Designing a minibinder against a Streptomyces subrutilus DUF2264 domain-containing protein

The target sequence is: MAGTAVTATWSPYPDVRVYTWLVPAGEWHVRIHRLTTGRPLHTAEAGFCVPAEPGGSPAREAAAGARATASAGNLVAGVRDLAGGRRGEVIRPDPNSHLMWPRTLLPTLRGTLDPGEHWLVTACFAGTEAGGEQRFAQGPAAAAVARAAELASLPGPVRARLAGARSAP

The starting binder, 64 residues long, is: MPDETEEEIEASFTLLPVDDDDDDVTATFRAVRSRDGTVTASVEITSSSKESGRRVIRLRLVEL

The site consists mostly of target strands. The binder's first strand pairs with the backbone at target His42, Ala44 and Ala46, and its fourth pairs along target Ala5 to Ser11. Between them, binder side chains cover a surface that includes target Trp10, Leu22 and Leu35, while an acidic binder loop lies beside target Tyr13 and Arg39. All structures and effects on binding here come from prediction, not from laboratory tests.

The first variant combines I9L and V62P. Binder Ile9 rests on target Leu22 and His29, and Val62 makes a backbone hydrogen bond with target Ala5. Carrying both, the binder is predicted to be weaker than the start. Leu9 trades target Leu22 for Phe48, and the backbone bonds at binder positions 62 and 64 disappear. Proline has no amide hydrogen to donate, so it is the likelier cause, though neither change is tested alone.

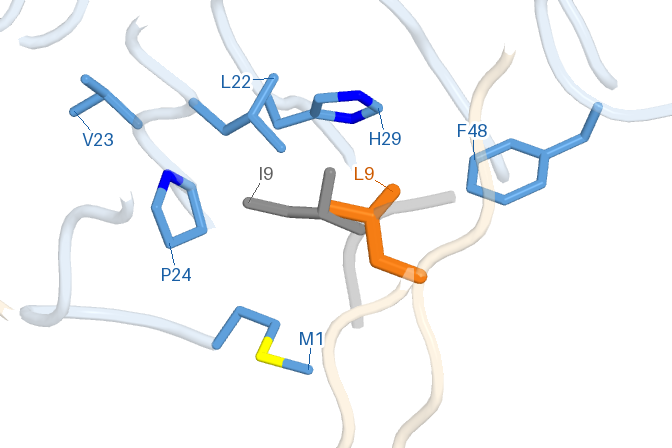
I9L near target Leu22, His29 and Phe48, with the old side chain gray, the new one orange and target residues blue. The close-ups each come from a single predicted structure, whose polar contacts are dashed; the discussion ignores those that don't recur across predictions.

Next come D19S and E63K. Binder Asp19, in the loop, grazes target Pro40, and Glu63, on the fourth strand, grazes target Gly3. The predicted verdict is detrimental. Ser19 finds no steady partner, and Lys63 stays at the margin. The binder becomes less negative, but the contacts offer no clear explanation.

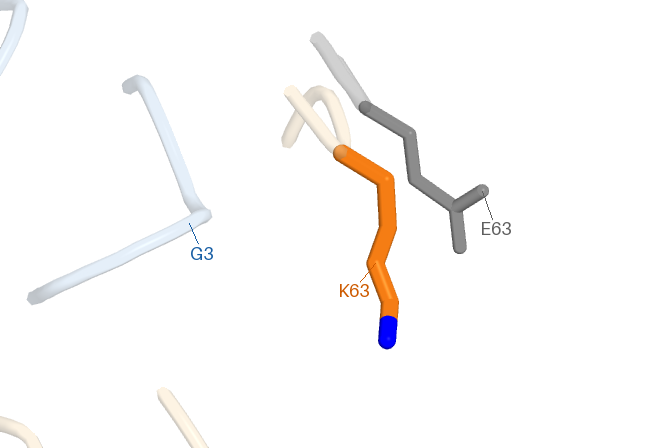
E63K beside target Gly3.

V25Q replaces a second-strand valine lying against target Pro12 and Tyr13. Modelled with the target, this variant seems a weaker binder. Gln25 keeps both contacts and adds a backbone hydrogen bond to Tyr13. Even so, a compact, nonpolar, strand-favoring side chain may suit these rings better than a flexible amide.

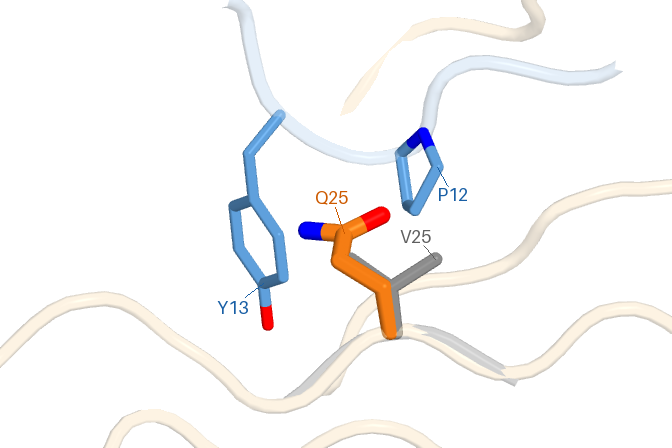
V25Q with target Pro12 and Tyr13.

L15Y comes with D24A. Binder Leu15 sits among target Trp10, Pro12, Tyr13, Leu35, Leu41 and Thr43, while loop residue Asp24 only brushes Tyr13. As a result of the pair, predicted affinity falls sharply. The binder can no longer be placed reliably, so there are no new contacts to read. Tyrosine may be too bulky for this pocket.

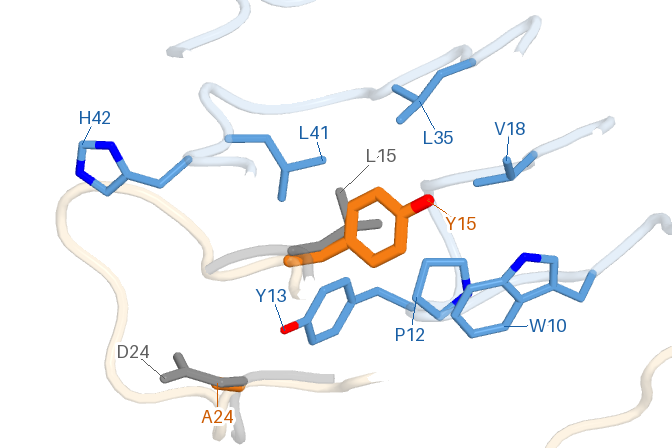
L15Y and D24A, with target residues including Trp10, Tyr13, Leu35 and Leu41.

I9V shortens the binder isoleucine that meets target Leu22 and His29. With it in place, the modelled binder plausibly binds worse. Val9 retains only His29, and binder Arg55 loses its packing on target Pro12. Leaving Leu22 less covered may be the cost in this design.

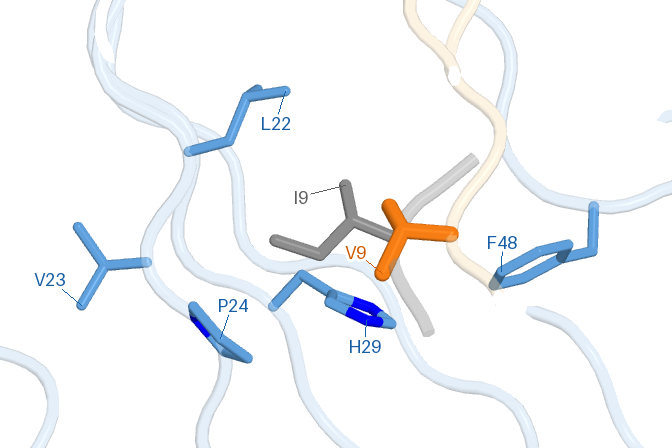
I9V near target Leu22 and His29.

A31I enlarges a second-strand alanine that scarcely reaches target Val6. Carrying A31I, the binder is probably stronger, by prediction, and it becomes the working design. Ile31 packs against target Met1, Val6 and Leu22, while binder Ile9 gives up Leu22. The branched side chain appears to fill a nonpolar gap that alanine leaves open.

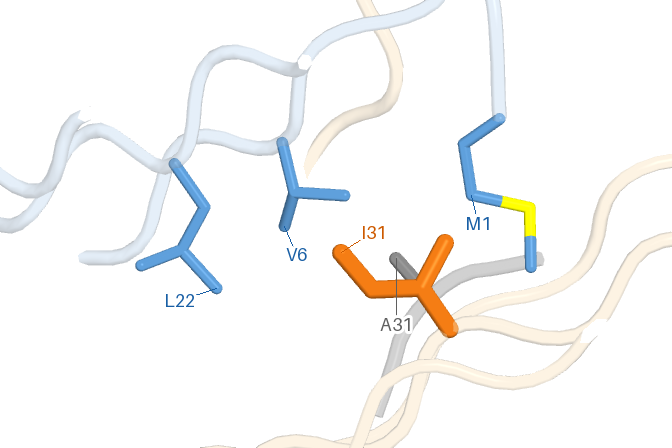
A31I with target Met1, Val6 and Leu22.

P17L is paired with E63Q. Binder Pro17 ends the first strand against target Tyr13, and Glu63 skims target Gly3 and Thr4. The computed verdict is strongly detrimental. Gln63 bonds to the backbone of target Gly3. Leu17 moves onto target Pro12, Leu35, Leu41 and Thr43, the pocket where binder Leu15 sat, and binder Thr14 pairs with target Ala46, previously the partner of binder Ser12. The strand seems to have slipped by two residues, perhaps because the new leucine competes for the pocket.

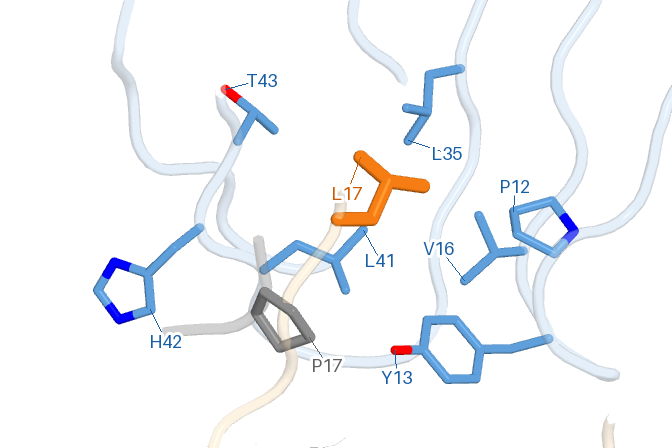
P17L, with the old binder laid onto the new pose, near target Tyr13, Leu35, Leu41 and Thr43.

D23A and R58E alter two residues that bond through their backbones: binder Asp23 in the loop to target Tyr13, and Arg58 on the fourth strand to target Thr9. In the modelled complex, this variant appears stronger, and both substitutions are kept. Those bonds persist. Binder Pro17 gains target Arg39 and Leu41, Leu15 releases that leucine, and Val25 gains a backbone bond to target Tyr13. The loop may settle more snugly, but neither substitution can be credited alone.

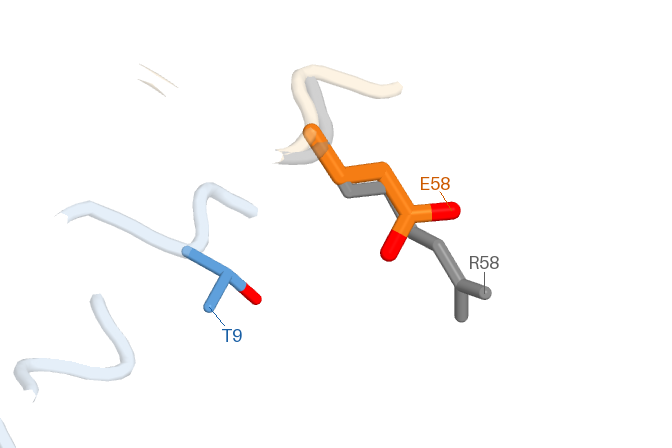
R58E beside target Thr9.

V56S and E58L both fall on the fourth strand, where binder Val56 lightly touches target Thr9 and Trp10 and Glu58 pairs with Thr9. With these changes, predicted affinity is lost. Leu58 keeps the backbone bond, Ser56 has no lasting contact, and binder Pro17 leaves target Arg39 and Leu41. Serine favors strands less than valine does, which could contribute, as could losing the glutamate.

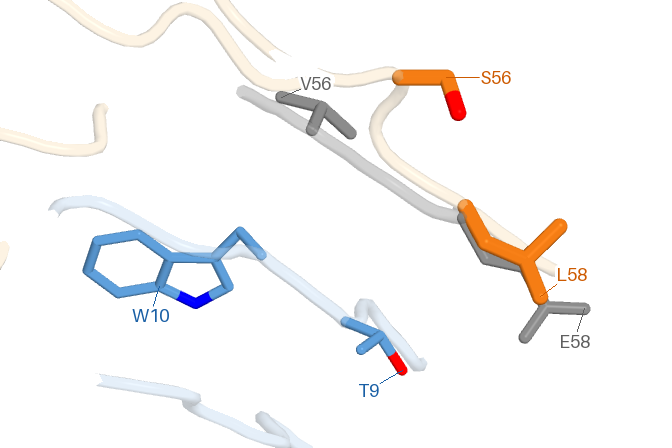
E58L and V56S with target Thr9 and Trp10.

Now P17N joins R55E. Binder Pro17 contacts target Tyr13, Arg39 and Leu41, and Arg55 pairs with the backbone of target Ser11, close to the like charge of target Arg17. With both in place, the binder is expected to bind far worse. Glu55 keeps the pairing, but Asn17 touches only Tyr13, and binder Asp20 and Asp22 lose their salt bridges to target Arg39. Any relief of charge repulsion seems to be outweighed, possibly by a loosened loop.

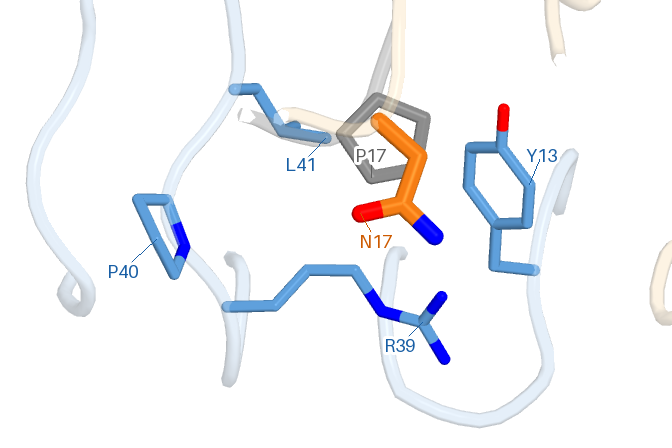
P17N near target Tyr13, Arg39 and Leu41.

I45L and L64I exchange isomers. Binder Ile45, on the third strand, lies on target Trp10, and terminal Leu64 bonds to the backbone of target Gly3 and packs on Gly3 and Ala5. Carrying the pair, the binder is predicted to be stronger, and both enter the working design. Leu45 stays on Trp10, which binder Ile57 now also reaches, and Ile64 adds target Thr4 and Leu151. A closer nonpolar fit at either place could explain the gain.

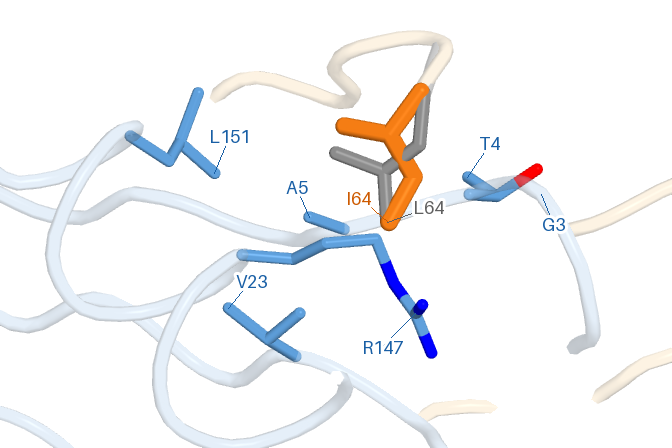
L64I with target Gly3, Thr4, Ala5 and Leu151.

E10L is tried with L61Q. Binder Glu10, on the first strand, is in faint contact with target Arg31 and Phe48, and Leu61, on the fourth, rests on target Thr4. The prediction is unfavorable. Leu10 makes a backbone bond to Arg31 and Gln61 remains on Thr4, but binder Ile9 loses target His29 and Leu15 loses target Pro12. Removing an acid near arginine, or making a packing residue polar, might be responsible.

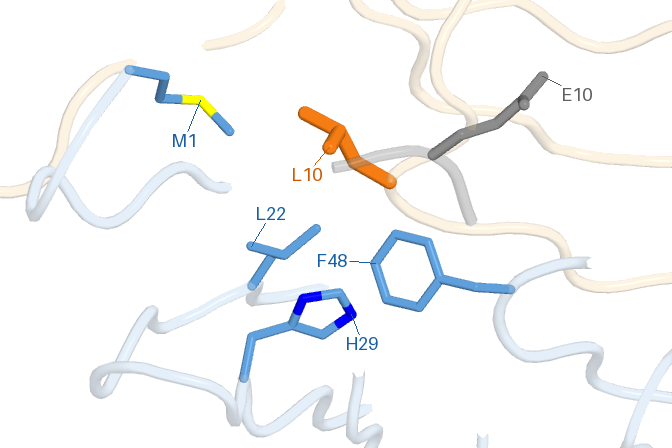
E10L near target Leu22, His29 and Phe48.

L16I accompanies D24G. Binder Leu16 both pairs with and packs against target His42, and Asp24 is at the fringe of target Tyr13. Modelled in complex, the variant seems no different as a binder, so the working design stands. Ile16 keeps the backbone bond without the packing. Binder Asp22 swaps its salt bridge with target Arg39 for a hydrogen bond to Tyr13, so small losses and gains may cancel.

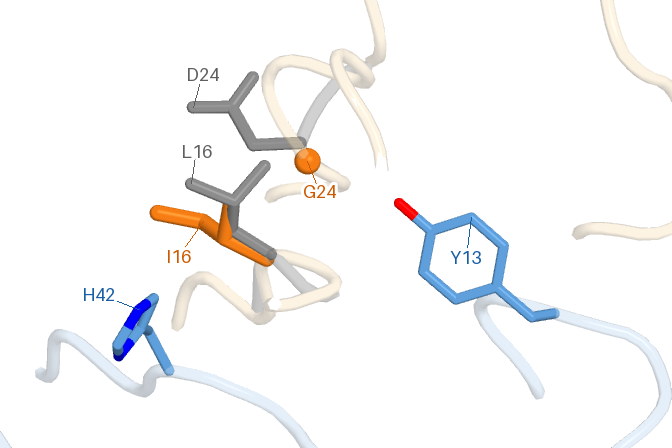
L16I and D24G with target Tyr13 and His42.

D24G on its own removes the loop side chain that just reaches target Tyr13. Predicted affinity is neither gained nor lost, and the change is not kept. Gly24 is equally peripheral. This aspartate seems dispensable, which points toward tyrosine as the trouble in the earlier L15Y and D24A variant.

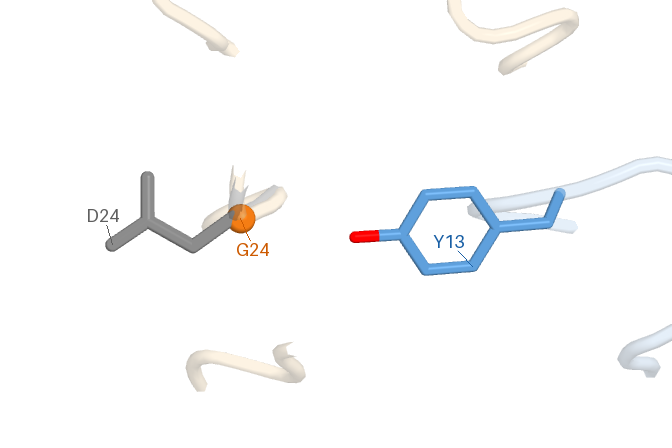
D24G beside target Tyr13.

I9T is combined with S52N. Binder Ile9 now lies against target Met1, His29 and Phe48, and loop residue Ser52 skirts target Pro12 to Pro14. With these in place, the binder plausibly binds the same in the model, and neither is adopted. Thr9 keeps only Phe48, and Asn52 remains marginal. Shortening position 9 may matter less now that binder Ile31 covers target Leu22, though S52N clouds the comparison.

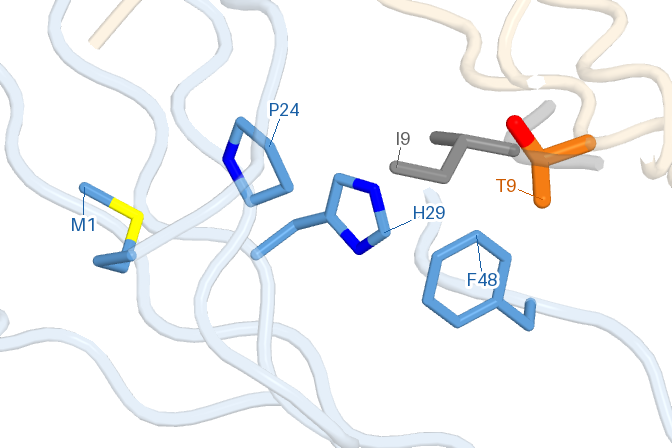
I9T near target Met1, His29 and Phe48.

L16I alone revisits the first-strand leucine on target His42. Carrying it, the binder is predicted to be no different, and leucine stays. Here Ile16 retains both the backbone bond and the packing, suggesting that either isomer serves.

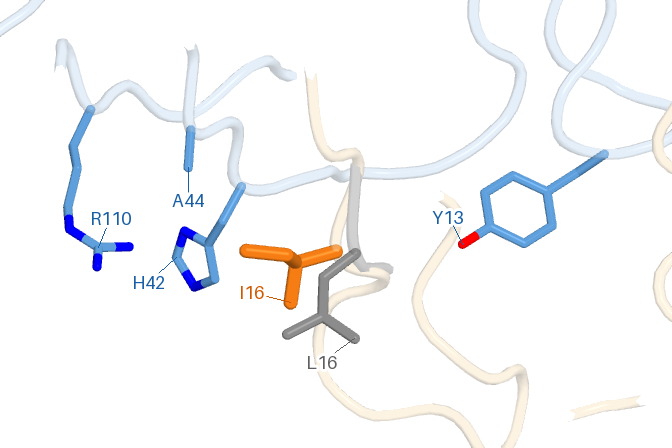
L16I with target His42 and Ala44.

L15I comes with P17R. Binder Leu15 packs on target Trp10, Pro12, Leu35 and Thr43, and Pro17 on target Tyr13, Arg39 and Leu41. The computed effect is inconsequential, and the pair is set aside. Ile15 stays on Trp10 and Pro12 but exchanges Leu35 and Thr43 for Leu41. Arg17 keeps proline's contacts, adds target Val16 and forms a salt bridge with target Asp15, although it approaches the like charge of Arg39. Proline is evidently replaceable, perhaps when its successor preserves the same packing.

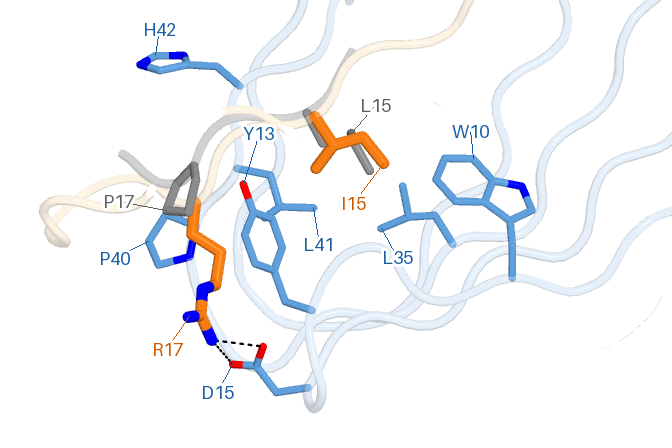
L15I and P17R with target Trp10, Tyr13, Asp15 and Leu41.

The best design carries D23A, A31I, I45L, R58E and L64I. It is predicted to bind far better than the start, with a confidently modelled interface. Its sequence is: MPDETEEEIEASFTLLPVDDDDADVTATFRIVRSRDGTVTASVELTSSSKESGRRVIELRLVEI

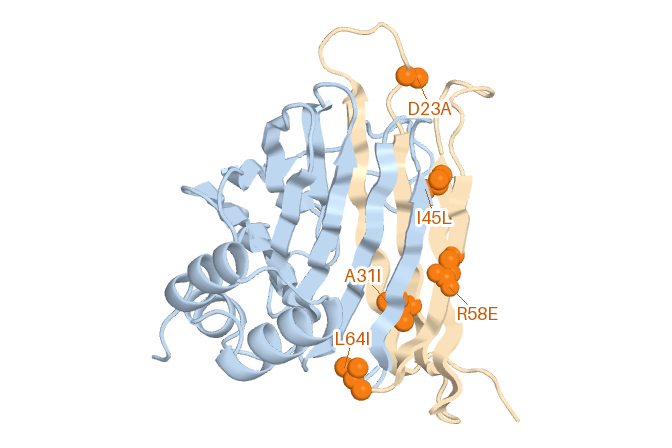
The final complex, with the target pale blue, the binder pale orange and side chains that differ from the start as orange spheres.

The predictions favor a binder that pairs with two target strands, through binder positions 12 to 18 and 55 to 64, and packs nonpolar side chains between them. Target Trp10 is central, covered by binder Phe13, Leu15, Ala27, Phe29, Leu45 and Ile57. Position 15 suits leucine or isoleucine, and position 25 prefers valine to glutamine. The one gain traced to a single substitution is isoleucine at 31, against target Met1, Val6 and Leu22. Leu45 with Ile64, and Ala23 with Glu58, are favored as pairs. Binder Asp20 and Asp22 supply acids for target Arg39, while positions 16 and 24 tolerate the changes tried.

The predictions argue against shortening position 9 while nothing larger than alanine occupies 31. With less certainty, since each came with another substitution, they also discourage tyrosine at 15, proline within the strand pairing at 62, and leucine or asparagine at 17, where proline or arginine keeps the packing on target Tyr13, Arg39 and Leu41.